# Computed effects of binder edits against a 3-hydroxyacyl-CoA dehydrogenase C-terminal domain protein

The target is the 3-hydroxyacyl-CoA dehydrogenase, C-terminal domain protein, from Bacteria.

Target sequence: MATPEDVDRIFQDVFRSPAGPFRMMDQVGLDVVLDVEEHYAQVRDGIPEGPRMLLREYLARGDFGVKSGRGFYADYDGVP

Starting binder, the first reference: DEEEIKKIEELQDEDREEFPRLVKKVKKEKKSSSSSSAKKKFLRKVIRKAPKRFKKLGNLPDDEKAKFKLQIALNILRLAVALN

Computed backbone of the complex, before any changes:
């Protein structure tokens, strides 16, 4: 499986962005990201279910992102 | 507001049409390759071709850039899940 770190590194190399997509999703909050993806699935056809299923797995474990100290990454300081 | 929403929708529409083709291509590559290194190399190639509009965002307000960046992140998530 391509890890979030590998994907973020590739993204940053290609776009020269200070943060990759998985880091950004952790900052936004995986619950918010899921809400956004569910909205797209309601209003657009062809939105794959895999991302929502993955996000639900993270949320079921309490992994909400930076605000919970754990999301796609687990290296955030000050885990509340 | 309506002009801004229309601009965002146009960016999303191009990504939406291109993205299903990329997902189909990824599924074919996933079947033909089981190596983590090969999958990572393929992912780099696809990310390089998808969404060129990120580089064209220079004049958008910062909050609209953040919204578009989240959409790109979601497209990348969809691609990464399809790879695995």
């Amino acid at each position: 499986m391509a890890t979030p770190e590998d994907v973020d590194r590739i993204f940053q190399d290609v776009f020269r962005s200070p943060a990759g997509p998985f880091r950004m999703m952790d900052q936004v909050g995986l619950d918010v990201v899921l809400d956004v993806e569910e909205h797209y699935a309601q209003v657009r056809d062809g939105i794959p279910e895999g991302p929502r299923m993955l996000l639900r797995e993270y949320l079921a474990r309490g992994d909400f992102g930076v605000k919970s100290g754990r999301g796609f990454y687990a290296d955030y300081d000050g885990v509340p | 507001d309506e002009e801004e929403i229309k601009k965002i929708e146009e960016l999303q529409d191009e990504d939406r049409e291109e993205f299903p083709r990329l997902v189909k291509k990824v599924k074919k590559e996933k079947k033909s390759s089981s190596s983590s290194s090969a999958k990572k190399k393929f992912l780099r190639k696809v990310i390089r071709k998808a969404p060129k509009r990120f580089k064209k965002l220079g004049n958008l307000p910062d909050d609209e850039k953040a919204k578009f960046k989240l959409q790109i992140a979601l497209n990348i998530l969809r691609l990464a899940v399809a790879l695995n």

Every structure and every outcome below is computed, not measured in an experiment.

## I47L + R48K + P51H

Following I47L + R48K + P51H, all on binder helix 2, the target is predicted to be bound better than by the reference. I47 packs on target I10, F11, V14 and F15, and L47 keeps all four contacts. R48 sits near V14 without settling on it, whereas K48 packs there. P51 packs on F15; H51 keeps that contact, adds V14, and hydrogen-bonds to the backbone of V14. The polar H51 side chain plausibly contributes through this new bond, but the three edits are not separated. All three carry forward into the new reference.

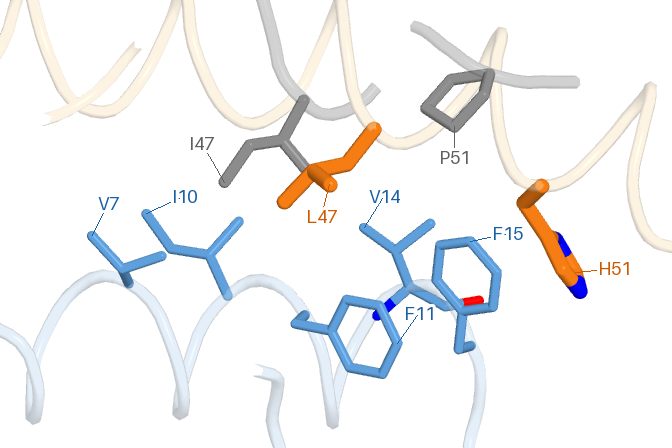
Close-up of I47L and P51H, with the old side chains in gray, the new ones in orange and target residues V7, I10, F11, V14 and F15 in blue. The close-ups each come from a single predicted structure, whose polar contacts are dashed; the text counts only contacts that most of the models share.

## K39E + R44E + L47F

The K39E + R44E + L47F mutant is flagged as probably looser than the reference, by prediction. Binder R44 on helix 2 packs on target I10 and forms a salt bridge with target D13; E44 keeps only the packing. F47 gains V7 but loses F15. E39 makes new contacts, packing on M1 and hydrogen-bonding to the backbone of M1 and A2, where K39 has no steady contact. A likely factor is charge, since E44 places a negative side chain near the negative D13. The edits come together, so the share of each is unknown, and the reference stays as it was.

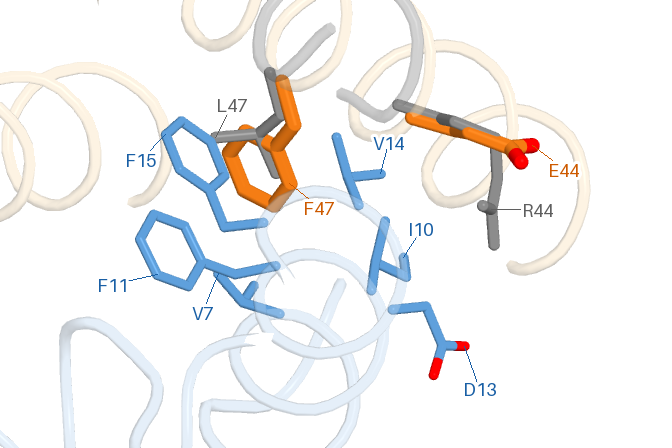
Close-up of L47F and R44E, with target residues V7, I10, F11, D13, V14 and F15.

## L47V + A73D + V81Y

The entry for L47V + A73D + V81Y, binder against the target, is a predicted regression from the reference. V47 still packs on I10, F11, V14 and F15, but with a smaller side chain. On helix 3, D73 keeps the contact of A73 with P21, and Y81 adds L54 to the G50 and P51 contacts of V81. Elsewhere, H51 loses its hydrogen bond to the V14 backbone. D73 puts a charge beside nonpolar P21, which may be unfavorable, though the contacts do not show which edit matters. None is kept.

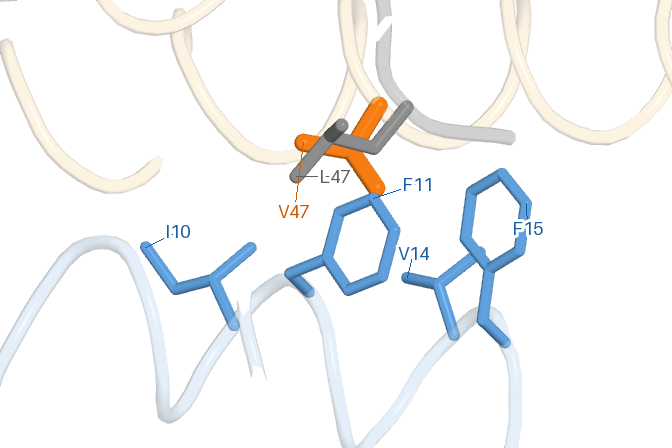
Close-up of L47V, with target residues I10, F11, V14 and F15.

## R44F + A50L + I72R

After R44F + A50L + I72R, the binder is predicted to hold on to the target more loosely than the reference does. F44 packs on I10 and V14 but cannot form the salt bridge that binder R44 makes with target D13. L50, like A50, only grazes F15. On helix 3, R72 packs on F11 and F15, where I72 packs on F15 alone. The H51 bond to the V14 backbone and the F54 packing on F15 also disappear. Loss of the charge pairing at position 44 is a plausible contributor, not an isolated cause. The reference is unchanged.

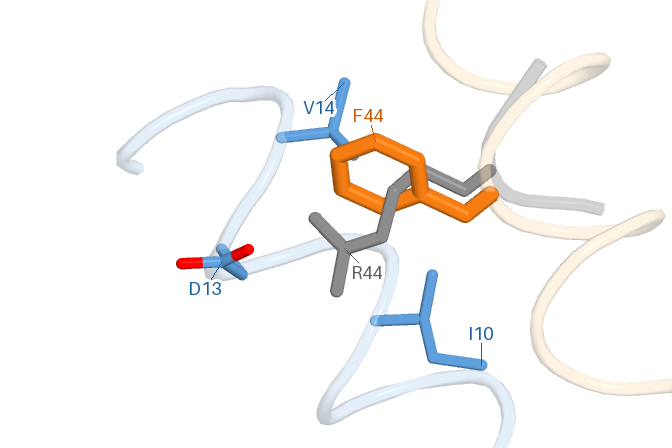
Close-up of R44F, with target residues I10, D13 and V14.

## V23I + A50V + H51P + K69L

The V23I + A50V + H51P + K69L mutant is evaluated for its effect on binding to the target, and the predicted call is unfavorable. H51 packs on V14 and F15 and hydrogen-bonds to the V14 backbone; P51 has no steady target contact. V50 gains packing on F15, while L69 on helix 3 packs on M24 just as K69 does. On helix 1, V23 lies at the edge of P48 and I23 makes no steady contact. Losing the polar side chain of H51 fits the result, but four edits change at once. The reference stands.

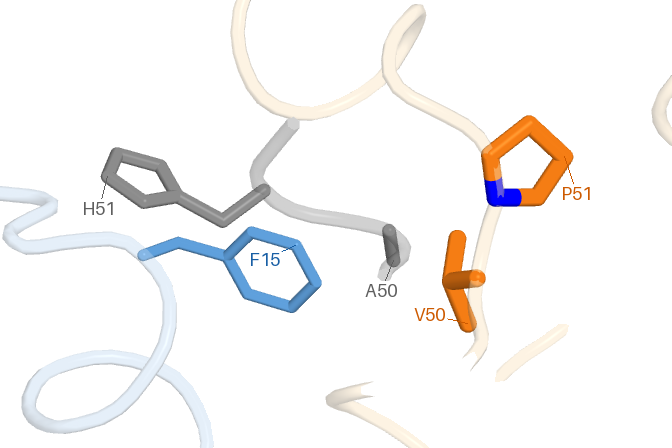
Close-up of H51P and A50V, with the old binder laid onto the new pose and target residue F15 drawn.

## R16N

Mutant R16N against the reference: predicted better. On helix 1, binder R16 packs on target R44 even though both side chains are positive. N16 keeps that packing and replaces the like-charge contact with a hydrogen bond to R44. Relief of charge repulsion is the likely reason, and here the edit is tested alone. The only other listed change is a lost contact between L74 and V36. N16 joins the reference.

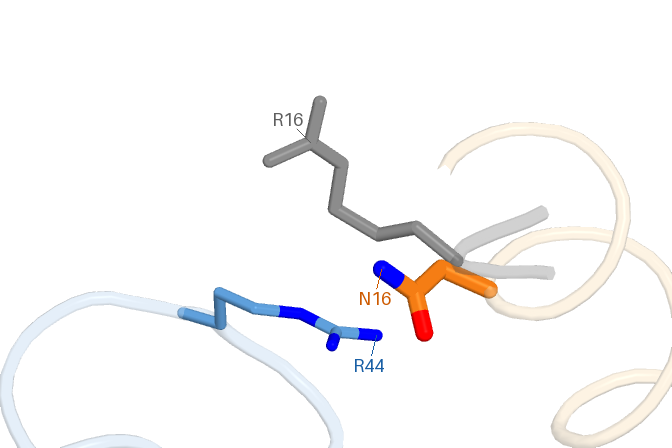
Close-up of R16N, with target residue R44.

## A73I

Following A73I, the target is predicted to be bound about as well as by the reference. A73 on helix 3 packs on P21; the larger I73 also reaches M24 and M25. Meanwhile N16 loses its hydrogen bond to target R44, L47 loses F15, and L77 loses L55. The added nonpolar contact may be offset by these losses. A73 remains in the reference.

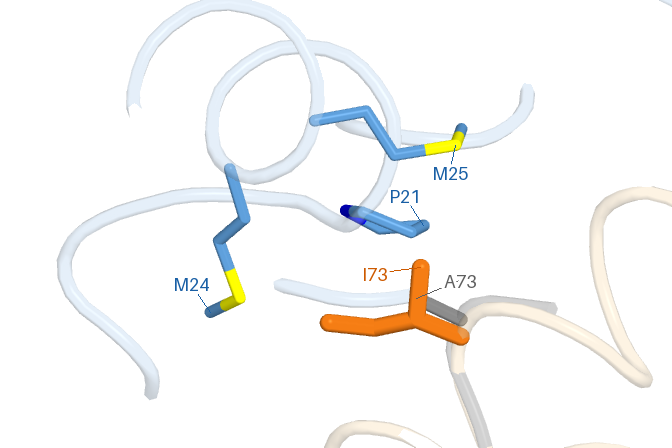
Close-up of A73I, with target residues P21, M24 and M25.

## I8V + K40L + K69L

The I8V + K40L + K69L mutant is flagged as probably tighter than the reference, by prediction. On helix 2, K40 packs on D6 and I10 and forms a salt bridge with D6. L40 gives up the salt bridge but still packs on both and adds A2. On helix 3, K69 only skims S17 and M24, while L69 packs on F15. Position 8 on helix 1 has no steady target contact before or after. Nonpolar side chains plausibly suit A2, I10 and F15 better than lysines do, though the edits are not separated. All three enter the reference.

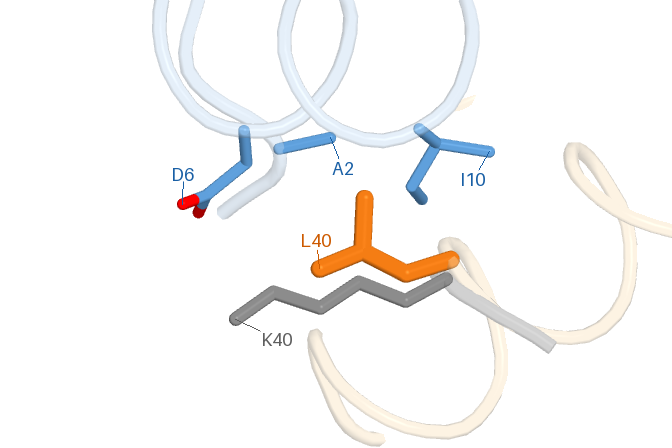
Close-up of K40L, with target residues A2, D6 and I10.

## A73I with L40 and L69 present

The entry for A73I, binder against the target, is no predicted change from the reference. I73 again extends the P21 contact of A73 to M24 and M25. This time L47 and L69 both lose their packing on F15. The gain in nonpolar contact at one site may be balanced by the loss at another. A73 is retained.

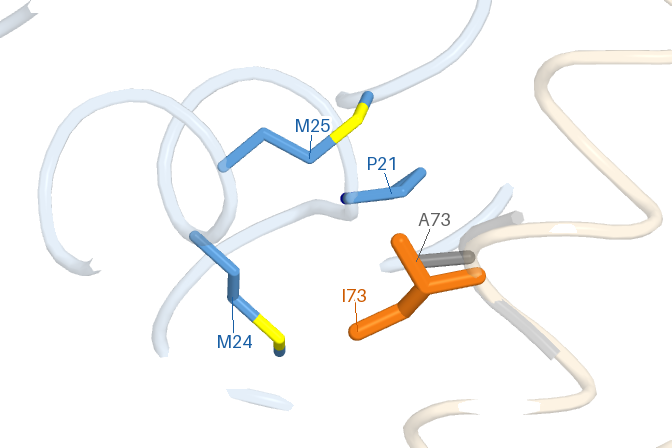
Close-up of A73I in the updated binder, with target residues P21, M24 and M25.

## L43M

After L43M, the binder is predicted to hold on to the target about as tightly as the reference does. Both L43 and M43, on helix 2, only brush V7, and the one other listed change is that L47 loses V14. The two side chains are similar in size and both nonpolar, which fits the small effect. L43 stays.

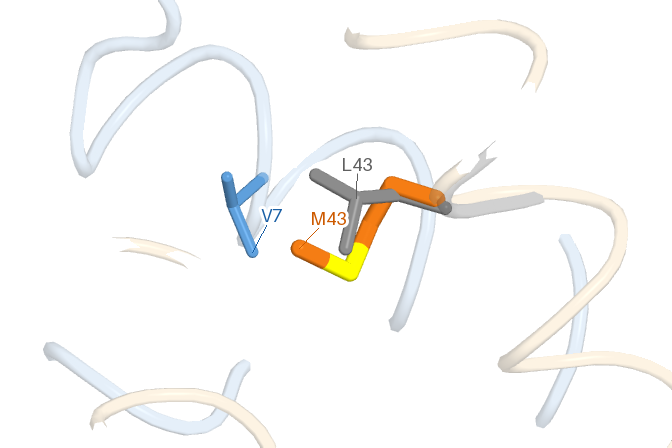
Close-up of L43M, with target residue V7.

## L77A

The L77A mutant is evaluated for its effect on binding to the target, and the predicted call is strongly unfavorable. L77 on helix 3 packs on F22, M25 and P51; A77 keeps F22 and M25 but loses P51. Nearby, Q71 loses its hydrogen bond to and packing on Y40, and L74 also loses Y40. Alanine is probably too small to fill this nonpolar site. As a single edit, this is clear predicted evidence for a large side chain here, and L77 is kept.

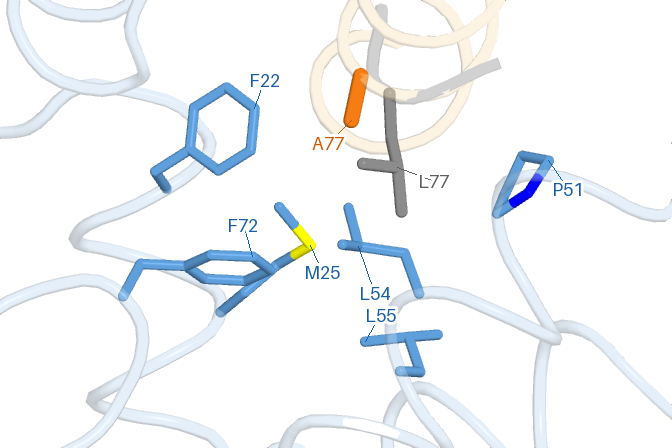
Close-up of L77A, with target residues F22, M25, P51, L54, L55 and F72.

## I5L + P20D + Q71N + A80Y

Mutant I5L + P20D + Q71N + A80Y against the reference: predicted far better. On helix 3, A80 merely grazes F22, whereas Y80 packs on A2, T3, P4, V7 and F22 and hydrogen-bonds to the A2 backbone. N71 gives up the hydrogen bond and packing that Q71 makes with Y40. On helix 1, D20 comes near G46, and position 5 has no steady contact either way. The large aromatic Y80 adds the most new contact and may drive the gain, but this test does not isolate it. All four edits carry forward.

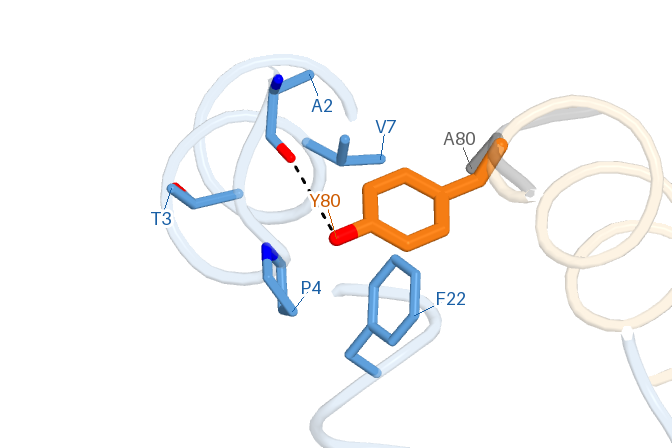
Close-up of A80Y, with target residues A2, T3, P4, V7 and F22.

## A73I with Y80 present

Following A73I, the target is once more predicted to be bound about as well as by the reference. I73 adds M24 and M25 to the P21 contact. L69 also gains M24 and R78 gains I47, with no listed loss. The contacts alone do not explain why this extra packing brings no predicted benefit. A73 remains.

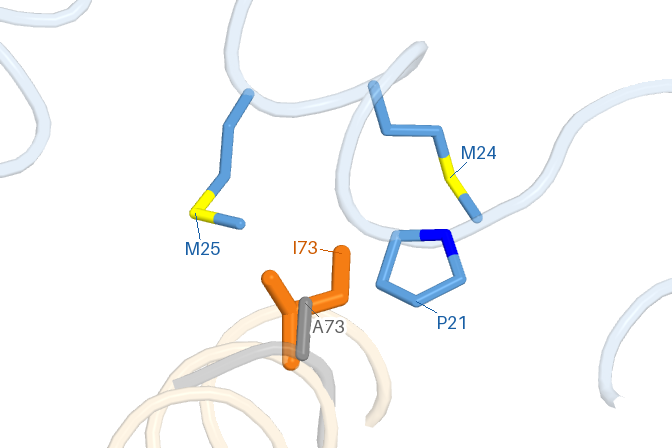
Close-up of A73I in the binder carrying Y80, with target residues P21, M24 and M25.

## S32K

The S32K mutant is flagged as probably indistinguishable from the reference, by prediction. Position 32 lies in a binder loop, and neither S32 nor K32 has a steady target contact. The added positive charge therefore probably has little to act on. S32 is kept.

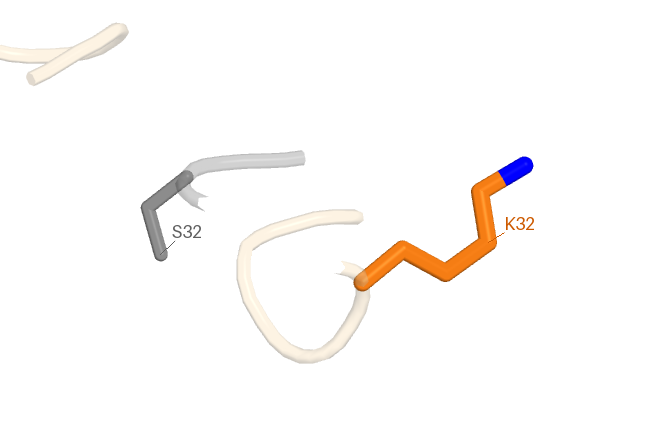
Close-up of S32K, with the old binder laid onto the new pose and no target residue close enough to be drawn.

## K48R + A50V + Y80I

The entry for K48R + A50V + Y80I, binder against the target, is no predicted change from the reference. I80 packs only on V7, losing the other contacts of Y80 and its hydrogen bond to the A2 backbone. R48 packs on V14 as K48 does, and V50 gains F15. L43 and L47 also gain V7 and V14, respectively. New nonpolar packing on helix 2 may compensate for the loss at position 80, but the edits are not separated. The reference is unchanged.

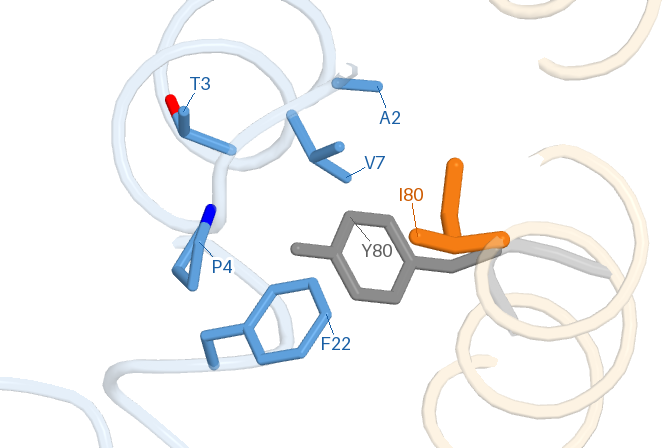
Close-up of Y80I, with target residues A2, T3, P4, V7 and F22.

## S36V

After S36V, the binder is predicted to hold on to the target about as tightly as the reference does. S36, on helix 2, packs on M1 and hydrogen-bonds to its backbone. V36 keeps the packing but not the bond, and L40 loses A2. The nonpolar valine still suits contact with M1, which may soften the loss. S36 stays.

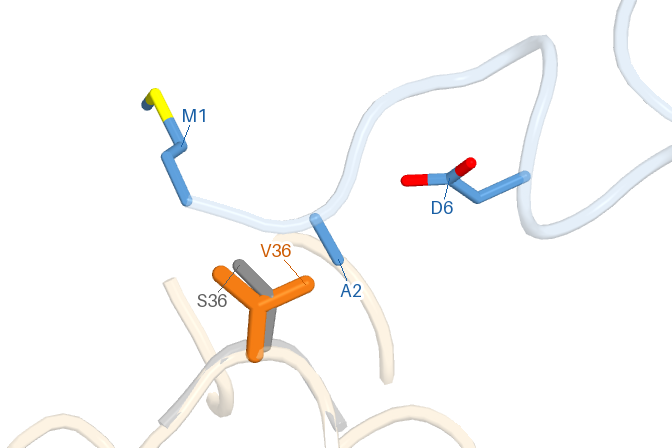
Close-up of S36V, with target residues M1, A2 and D6.

## Final design

The best design overall is the reference that includes I5L + P20D + Q71N + A80Y on top of the earlier retained edits. It is predicted to bind far better than the starting binder.

Final binder: DEEELKKVEELQDEDNEEFDRLVKKVKKEKKSSSSSSAKLKFLRKVLKKAHKRFKKLGNLPDDEKAKFLLNIALNILRLYVALN

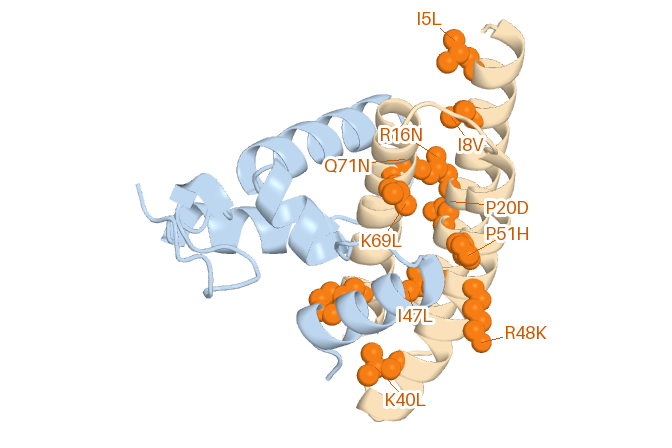
The whole final complex, with the target in pale blue, the binder in pale orange and side chains that differ from the start as orange spheres.

## What this target wants from a binder

The predictions favor a nonpolar core from helices 2 and 3. The firmest lesson is at position 77: keep leucine against F22, M25 and P51, and avoid shrinking it to alanine. Position 47 also faces a nonpolar patch, I10 and F11 in the final design; leucine is favored there, while phenylalanine and valine appear only in weaker groups of edits.

Polar groups matter at particular places. Asparagine at 16 is favored over arginine beside the target's positive R44. Arginine at binder position 44 pairs with target D13, and both groups that remove it are predicted to be worse. Histidine at 51 can bond to the V14 backbone, and the group that returns it to proline also fares worse.

Leucines at 40 and 69 arrive in a favorable group, but K69L also appears in an unfavorable one, so its own value is uncertain. Tyrosine at 80 offers broad contact near the target's first helix, yet a group replacing it with isoleucine is predicted to be equivalent; an aromatic there is promising, not proven necessary.

Position 73 accepts alanine or isoleucine equally, so more contact is not automatically better. Changes at 32, 36 and 43 also look neutral. The main things to avoid are like charges facing each other, loss of the charge pair at 44, and a cavity at 77.